# Side-chain swaps in a minibinder against DinB

Target, the damage-inducible protein DinB from Chloroflexota (possibly a single domain): MGDWRARHNLSISQSHFTEKERGMTQNAILRMFEYNEWAWQRVFPSLAALSDEEYFAERPFFWHSIHGLAVHSYGADWIWLQRCRGVSPSALPAQESVTDLADLRRQWDPVRAELREYVATLTDEQLASDIIYRDTAGKPYAFNLGDLLRHVTNHATEHRSQMTPTLFQLGHPTEQLDYLYFARRPA

Starting binder, 68 residues: MRELNEYEEAMARRIARLLEEGRDDEVDMLFDDFYGGPAPEEFLEMLRQGPDGPEDREAFRAYERRRR

Predicted complex (target, then binder):
Amino acid sequence: MGDWRARHNLSISQSHFTEKERGMTQNAILRMFEYNEWAWQRVFPSLAALSDEEYFAERPFFWHSIHGLAVHSYGADWIWLQRCRGVSPSALPAQESVTDLADLRRQWDPVRAELREYVATLTDEQLASDIIYRDTAGKPYAFNLGDLLRHVTNHATEHRSQMTPTLFQLGHPTEQLDYLYFARRPA
Amino acid sequence: MRELNEYEEAMARRIARLLEEGRDDEVDMLFDDFYGGPAPEEFLEMLRQGPDGPEDREAFRAYERRRR
Repeated sequence: MGDWRARHNLSISQSHFTEKERGMTQNAILRMFEYNEWAWQRVFPSLAALSDEEYFAERPFFWHSIHGLAVHSYGADWIWLQRCRGVSPSALPAQESVTDLADLRRQWDPVRAELREYVATLTDEQLASDIIYRDTAGKPYAFNLGDLLRHVTNHATEHRSQMTPTLFQLGHPTEQLDYLYFARRPA
Repeated sequence: MRELNEYEEAMARRIARLLEEGRDDEVDMLFDDFYGGPAPEEFLEMLRQGPDGPEDREAFRAYERRRR
């Protein structure tokens, strides 16, 4: 692999550096989505280690099981992607439309990738503007786009925090999920 | 139909408190966030009966009328 600095030394044109440079707000939000993916990749092995009985067991969650909570987490990412793109669905994906963890990953992994790609296209000006959507009951809302995107990753952190104590109790602890572990430099 | 669990009951109590405080918009957002569509009839019925008594019952029924 060539030296990163050597490649940028070839960027005599400002367009090369401008293409790689992002607005300050856009960079911060994109990094939150990168963290979000890194964190899910640390949770998924623990989910995969569960037996079917453990994965589907009734638990003290609003969504009943680890499966239910994970499917809701997917549905939240999915609906916010739609809303950011100007589509206002009348429902989240049905719980029963996702049969198991493998099926969940097939449907959810592309959604998280599309969200990151969407964020990568935004300027700070767009992030400072409002986005309008209708909720699943048809009620209209307007929110700052940057705040909405911060909500998406923060909401995902809440859901990981809701399931990880159960994963620990079942003997499948995740790797550390704190943001600082994502941000640290390798030894 | 799936029976309600203690966390759905806790959510129903939270909704009741918000409605008593006139915080209808937060309740709208909770339904969108947690159910993302029609809530199960069992959950709506628990709200209509009042999870902690008649005051809760009245608050939710009034909310439903306002949202028709």

The target site comprised the E58–H64 loop, the S90–A94 loop, the D135–F143 segment, and helical residues H72, R83, H155 and E158. All structures and binding effects described here were computed, and none is an experimental finding.

Each mutant was made from the best design so far, called the reference, and replaced it only if predicted to be better. Swaps always refer to binder residues.

## Helix 2 and the N-terminal region

The first mutant combined D32E and G36P. In helix 2, D32 had formed a salt bridge with target R83 and hydrogen bonds with T136; loop residue G36 had bonded to the target's L92 backbone. Predicted affinity held about steady. Glutamate kept the aspartate's interactions. Proline, lacking an amide hydrogen, lost the backbone bond but rested against L92, perhaps compensating.

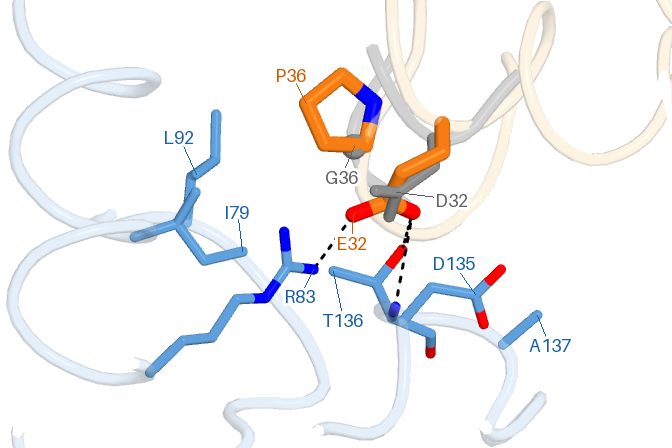
D32E and G36P near target R83, L92 and T136, with old side chains gray, new ones orange and target residues blue. Each close-up shows one of several predicted models, with close polar atoms joined by dashes; a bond that most other predictions lack is treated as absent in the text.

R2S and M11V replaced an N-terminal arginine contacting target E58 and H64, and a helix 1 methionine lying against target F62. The reference's predicted affinity was essentially retained. Valine still reached F62, while serine made no lasting contact, suggesting that the arginine's salt bridge to E58 was dispensable.

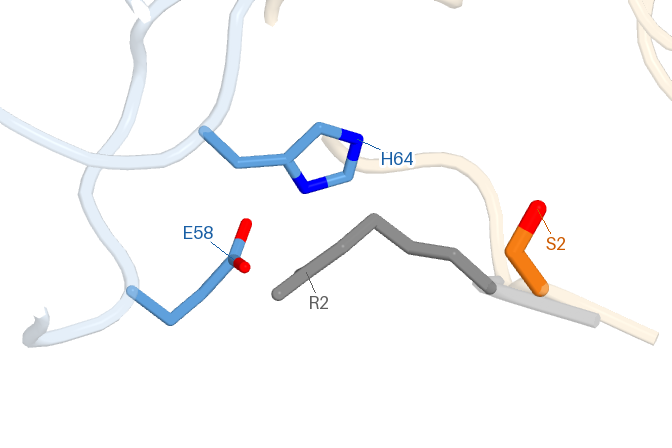
R2S beside target E58 and H64.

M29F and F34D altered helix 2, where M29 had touched target Y141 and F34 had nestled against F62 and W63. The pair weakened predicted binding. F29 additionally reached target F143, but D34 lost the packing against W63. A carboxylate probably suited this aromatic surface poorly.

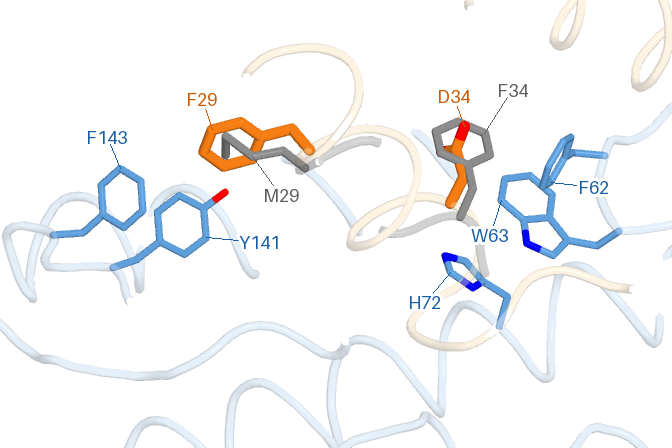
F34D and M29F with target F62, W63, Y141 and F143.

E3D and D33P changed a residue grazing target H64 and one whose backbone bonded to target H72. Predicted affinity fell sharply, and no reliable binding arrangement emerged. Proline may have distorted helix 2, although its effect was not isolated.

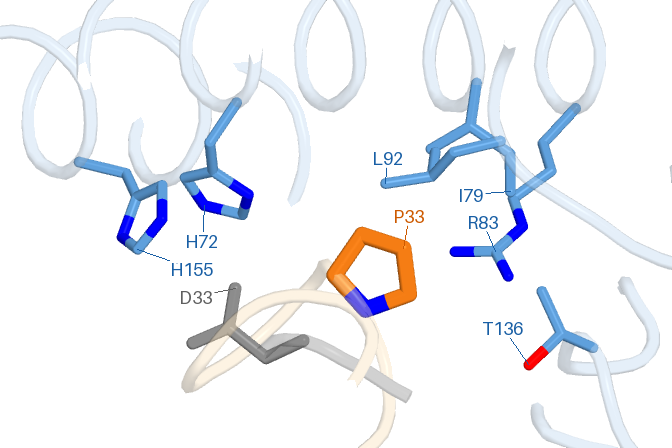
D33P near target H72, T136 and H155.

## The target's aromatic loop and the binder loop after helix 2

Y7D and D33E replaced a helix 1 tyrosine resting on target P60 and F61, and the aspartate bonded to H72. Predicted affinity improved, and this mutant became the reference. D7 contacted F61 and F62 and hydrogen-bonded to the F62 backbone. The longer E33 kept the H72 bond and reached target H155, despite the like charge of nearby E158. Either swap could have been responsible.

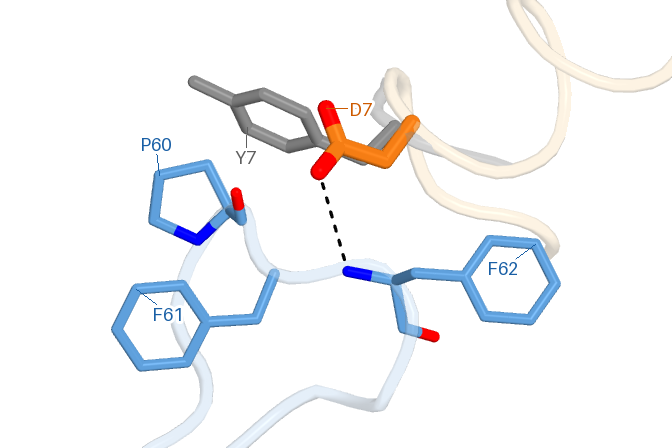
Y7D beside target P60, F61 and F62.

P38N, in the loop after helix 2, and M46F, in helix 3, replaced residues without persistent target contacts. They greatly weakened predicted binding, leaving the binder without a dependable placement. Interface contacts did not explain this; the bulky phenylalanine may have disturbed the binder's own fold.

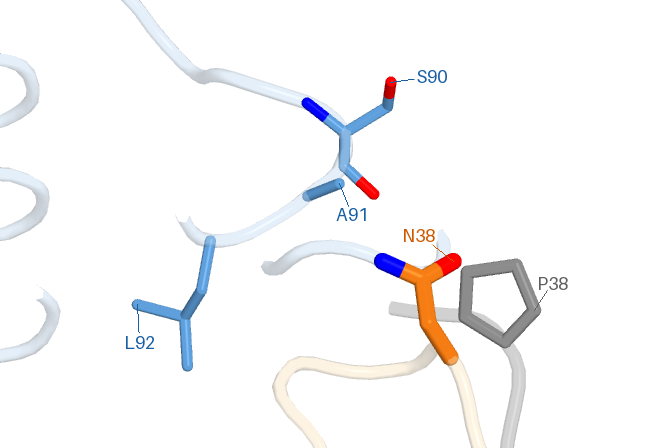
P38N, overlaid on the reference pose, near target S90, A91 and L92.

D7E and F34Y changed the aspartate beside target F61 and F62, and the phenylalanine against F62 and W63. Predicted affinity rose, and both were carried forward. E7 gave up the backbone bond but spanned P60, F61 and F62, while Y34 preserved the ring contacts. Binder N5 also gained a hydrogen bond to target E58. Broader coverage of the loop may have helped, but neither swap was tested alone.

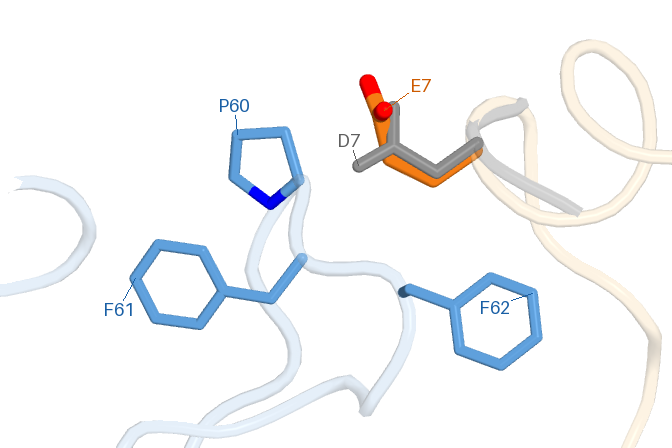
D7E against target P60, F61 and F62.

D32G and G36A replaced the partners of target R83 and T136, and of the L92 backbone, respectively. Predicted affinity dropped far below the reference. G32 lost the salt bridge and hydrogen bonds, and A36 touched L92 without bonding to it. Since proline had been tolerated at 36, losing the carboxylate seemed the likelier cause.

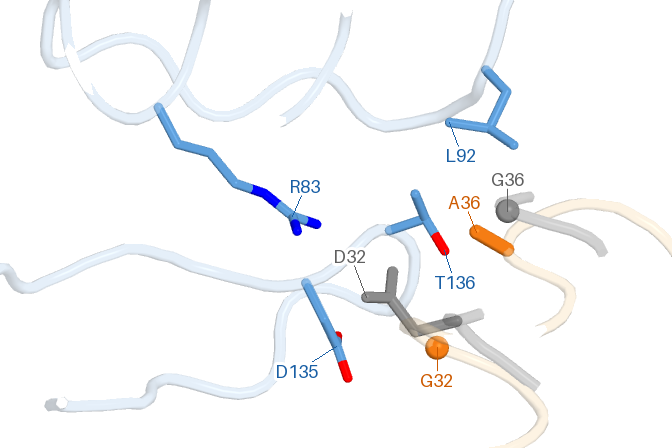
D32G and G36A with target R83, L92, D135 and T136.

D28Q and Y34F altered helix 2's salt bridge to target K139 and the ring against F62 and W63. Predicted binding was much weaker, with no convincing complex. Phenylalanine at 34 had been compatible with earlier designs, so suspicion fell mainly on the loss of charge at 28.

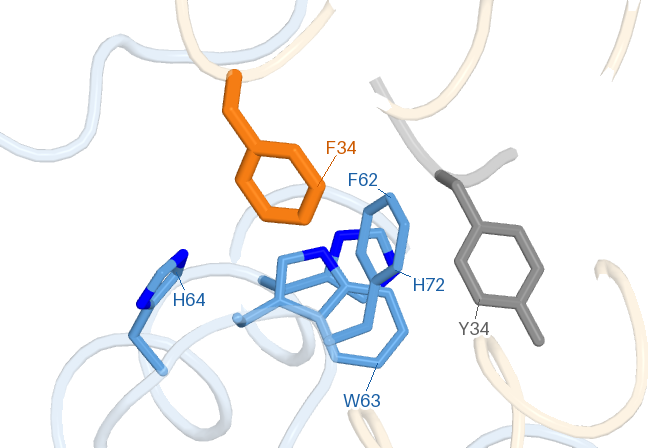
Y34F, overlaid on the reference pose, beside target F62 and W63.

E8S and G36L replaced a helix 1 glutamate contacting target F62 and H64, and the glycine bonded to L92. Predicted affinity scarcely moved. Serine lost the hydrogen bond to H64, whereas leucine kept the backbone bond and packed against target H72, G75, A76 and L92. A loss and a gain may have cancelled.

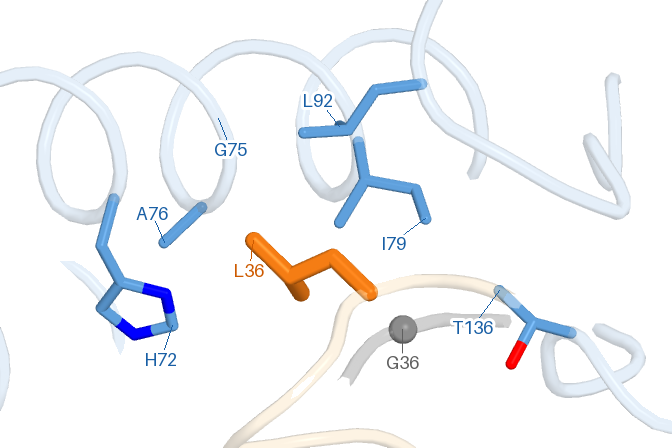
G36L among target H72, G75, A76 and L92.

D28Y and Y35L changed the partner of target K139 and a helix 2 tyrosine lying against F62. Predicted affinity was greatly diminished, and the binder could not be placed with confidence. Removing either the charge or the aromatic ring could have accounted for this.

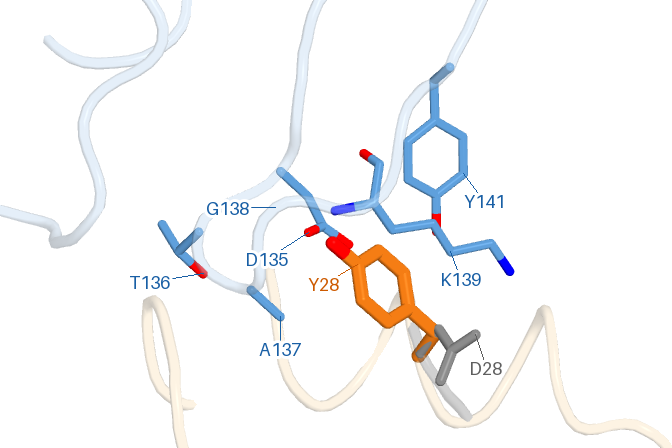
D28Y, overlaid on the reference pose, near target K139 and Y141.

P38N was next paired with E58A in binder helix 4; neither old residue had held a steady target contact. The pair strengthened predicted binding and gave a new reference. N38 hydrogen-bonded to the target's L92 backbone, a plausible source of the gain, although A58, which made no lasting contact, could have acted indirectly. This also pointed to M46F as the likelier liability in the earlier pairing.

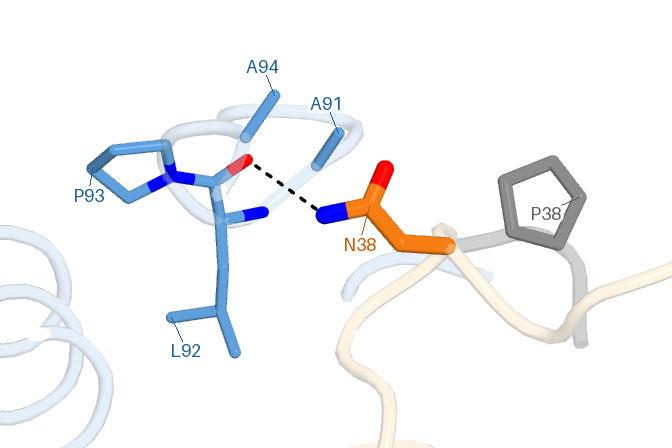
P38N beside target A91, L92, P93 and A94.

## Contacts around target H155, H64 and K139

E33D and N38Q changed the residues contacting target H72 and H155, and the L92 backbone, respectively. Predicted affinity fell. D33 kept the H72 bond and hydrogen-bonded to H155, but Q38 lost the L92 bond and merely touched A91. Glutamine may have been too long to position its amide as asparagine had.

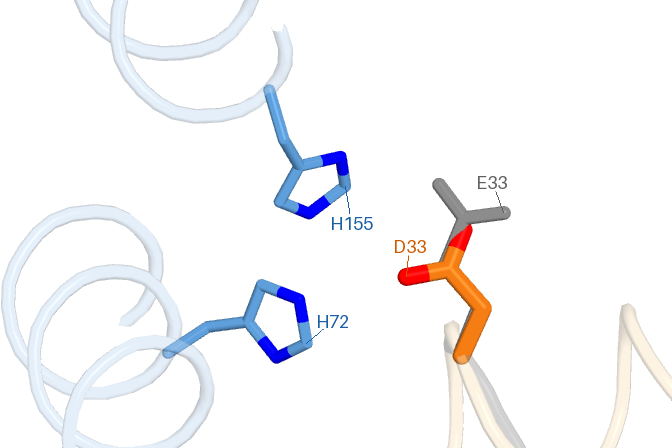
E33D with target H72 and H155.

E8V and M29L replaced the glutamate beside target F62 and H64, and the methionine against Y141. Predicted affinity was far lower than the reference's, and no trustworthy pose was obtained. Losing the H64 bond seemed an insufficient explanation, since E8S had also removed it. Valine's weak helix preference or leucine's branched shape may have contributed.

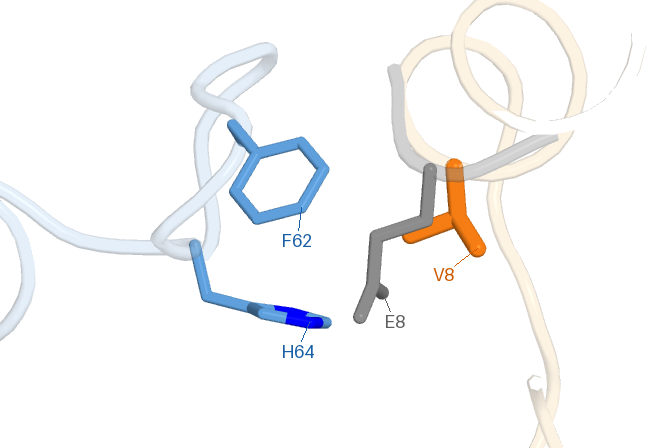
E8V, overlaid on the reference pose, beside target F62 and H64.

E3G and E7P changed a residue brushing target H64 and the glutamate spanning P60, F61 and F62. Predicted binding was left much as it was. Proline kept the same neighbours and was probably accommodated because it lay near the start of helix 1. Packing thus appeared to matter more than charge at 7.

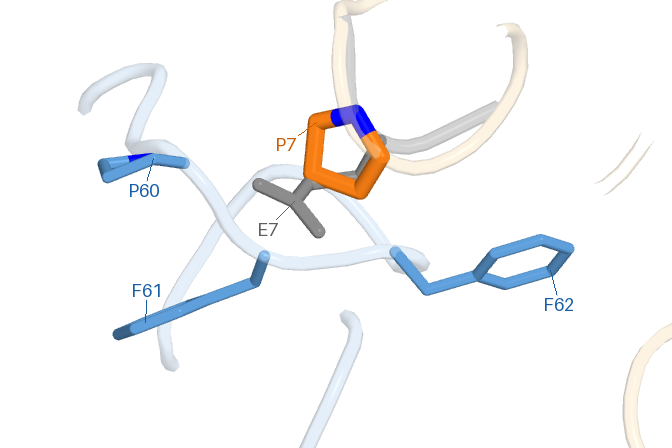
E7P against target P60, F61 and F62.

E33T and N38Y again replaced the partners of target H155 and the L92 backbone. Predicted affinity fell steeply. T33 kept its backbone bond to H72 but no longer reached H155, and Y38 made no stable contact. The two losses probably compounded one another.

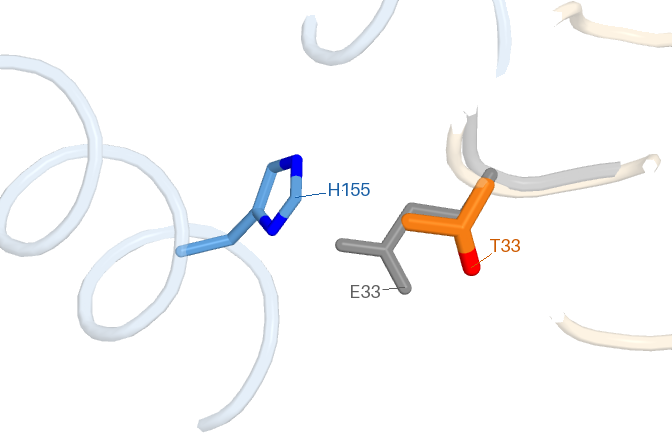
E33T near target H155.

D28E and D32R altered the aspartates paired with target K139 and R83. Predicted affinity was greatly reduced, with no well-defined complex. Arginine at 32 would have brought a positive charge toward R83, making repulsion the likeliest explanation; the conservative D28E could not be judged separately.

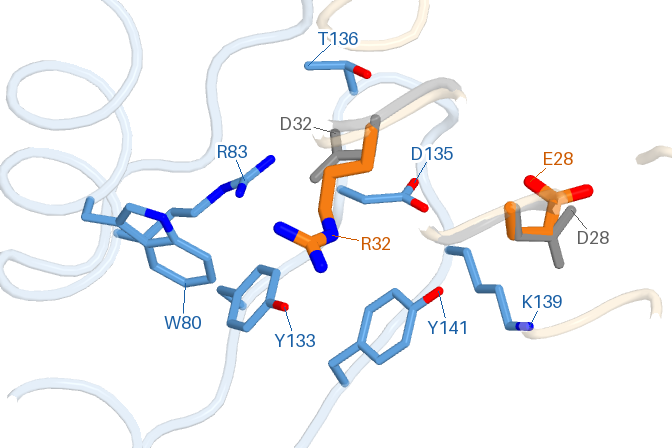
D32R and D28E, overlaid on the reference pose, near target R83, D135 and K139.

## The resulting interface

The best design carried Y7E (by way of aspartate), D33E, F34Y, P38N and E58A. It was predicted to bind far better than the starting design, with a confidently modelled interface.

Final binder: MRELNEEEEAMARRIARLLEEGRDDEVDMLFDEYYGGNAPEEFLEMLRQGPDGPEDRAAFRAYERRRR

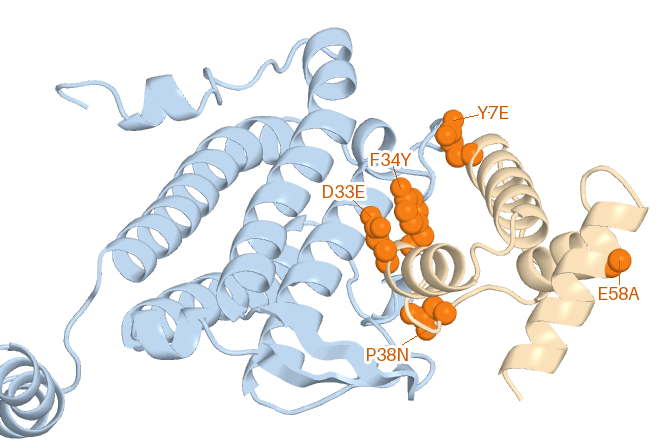
The final complex, with the target pale blue, the binder pale orange and side chains differing from the start as orange spheres.

Because swaps came in pairs, preferences at individual positions remained inferences. The predictions favored acidic residues on binder helix 2: aspartate at 28 for target K139, aspartate or glutamate at 32 for R83 and T136, and glutamate at 33 to reach H155. They favored covering the target's P60–W63 stretch with aromatic rings at binder 34 and 35, supported by packing from 7, 8 and 11. Methionine at 29 supplied the contact with target Y141, and asparagine at 38 suited the L92 backbone.

Binder positions 2, 7, 11 and 36 accepted some variety. The predictions argued against removing the negative charge at 28 or 32, placing proline or threonine at 33, putting aspartate at 34, and using glutamine or tyrosine at 38. They also suggested caution with added bulk away from the interface, as at binder position 46.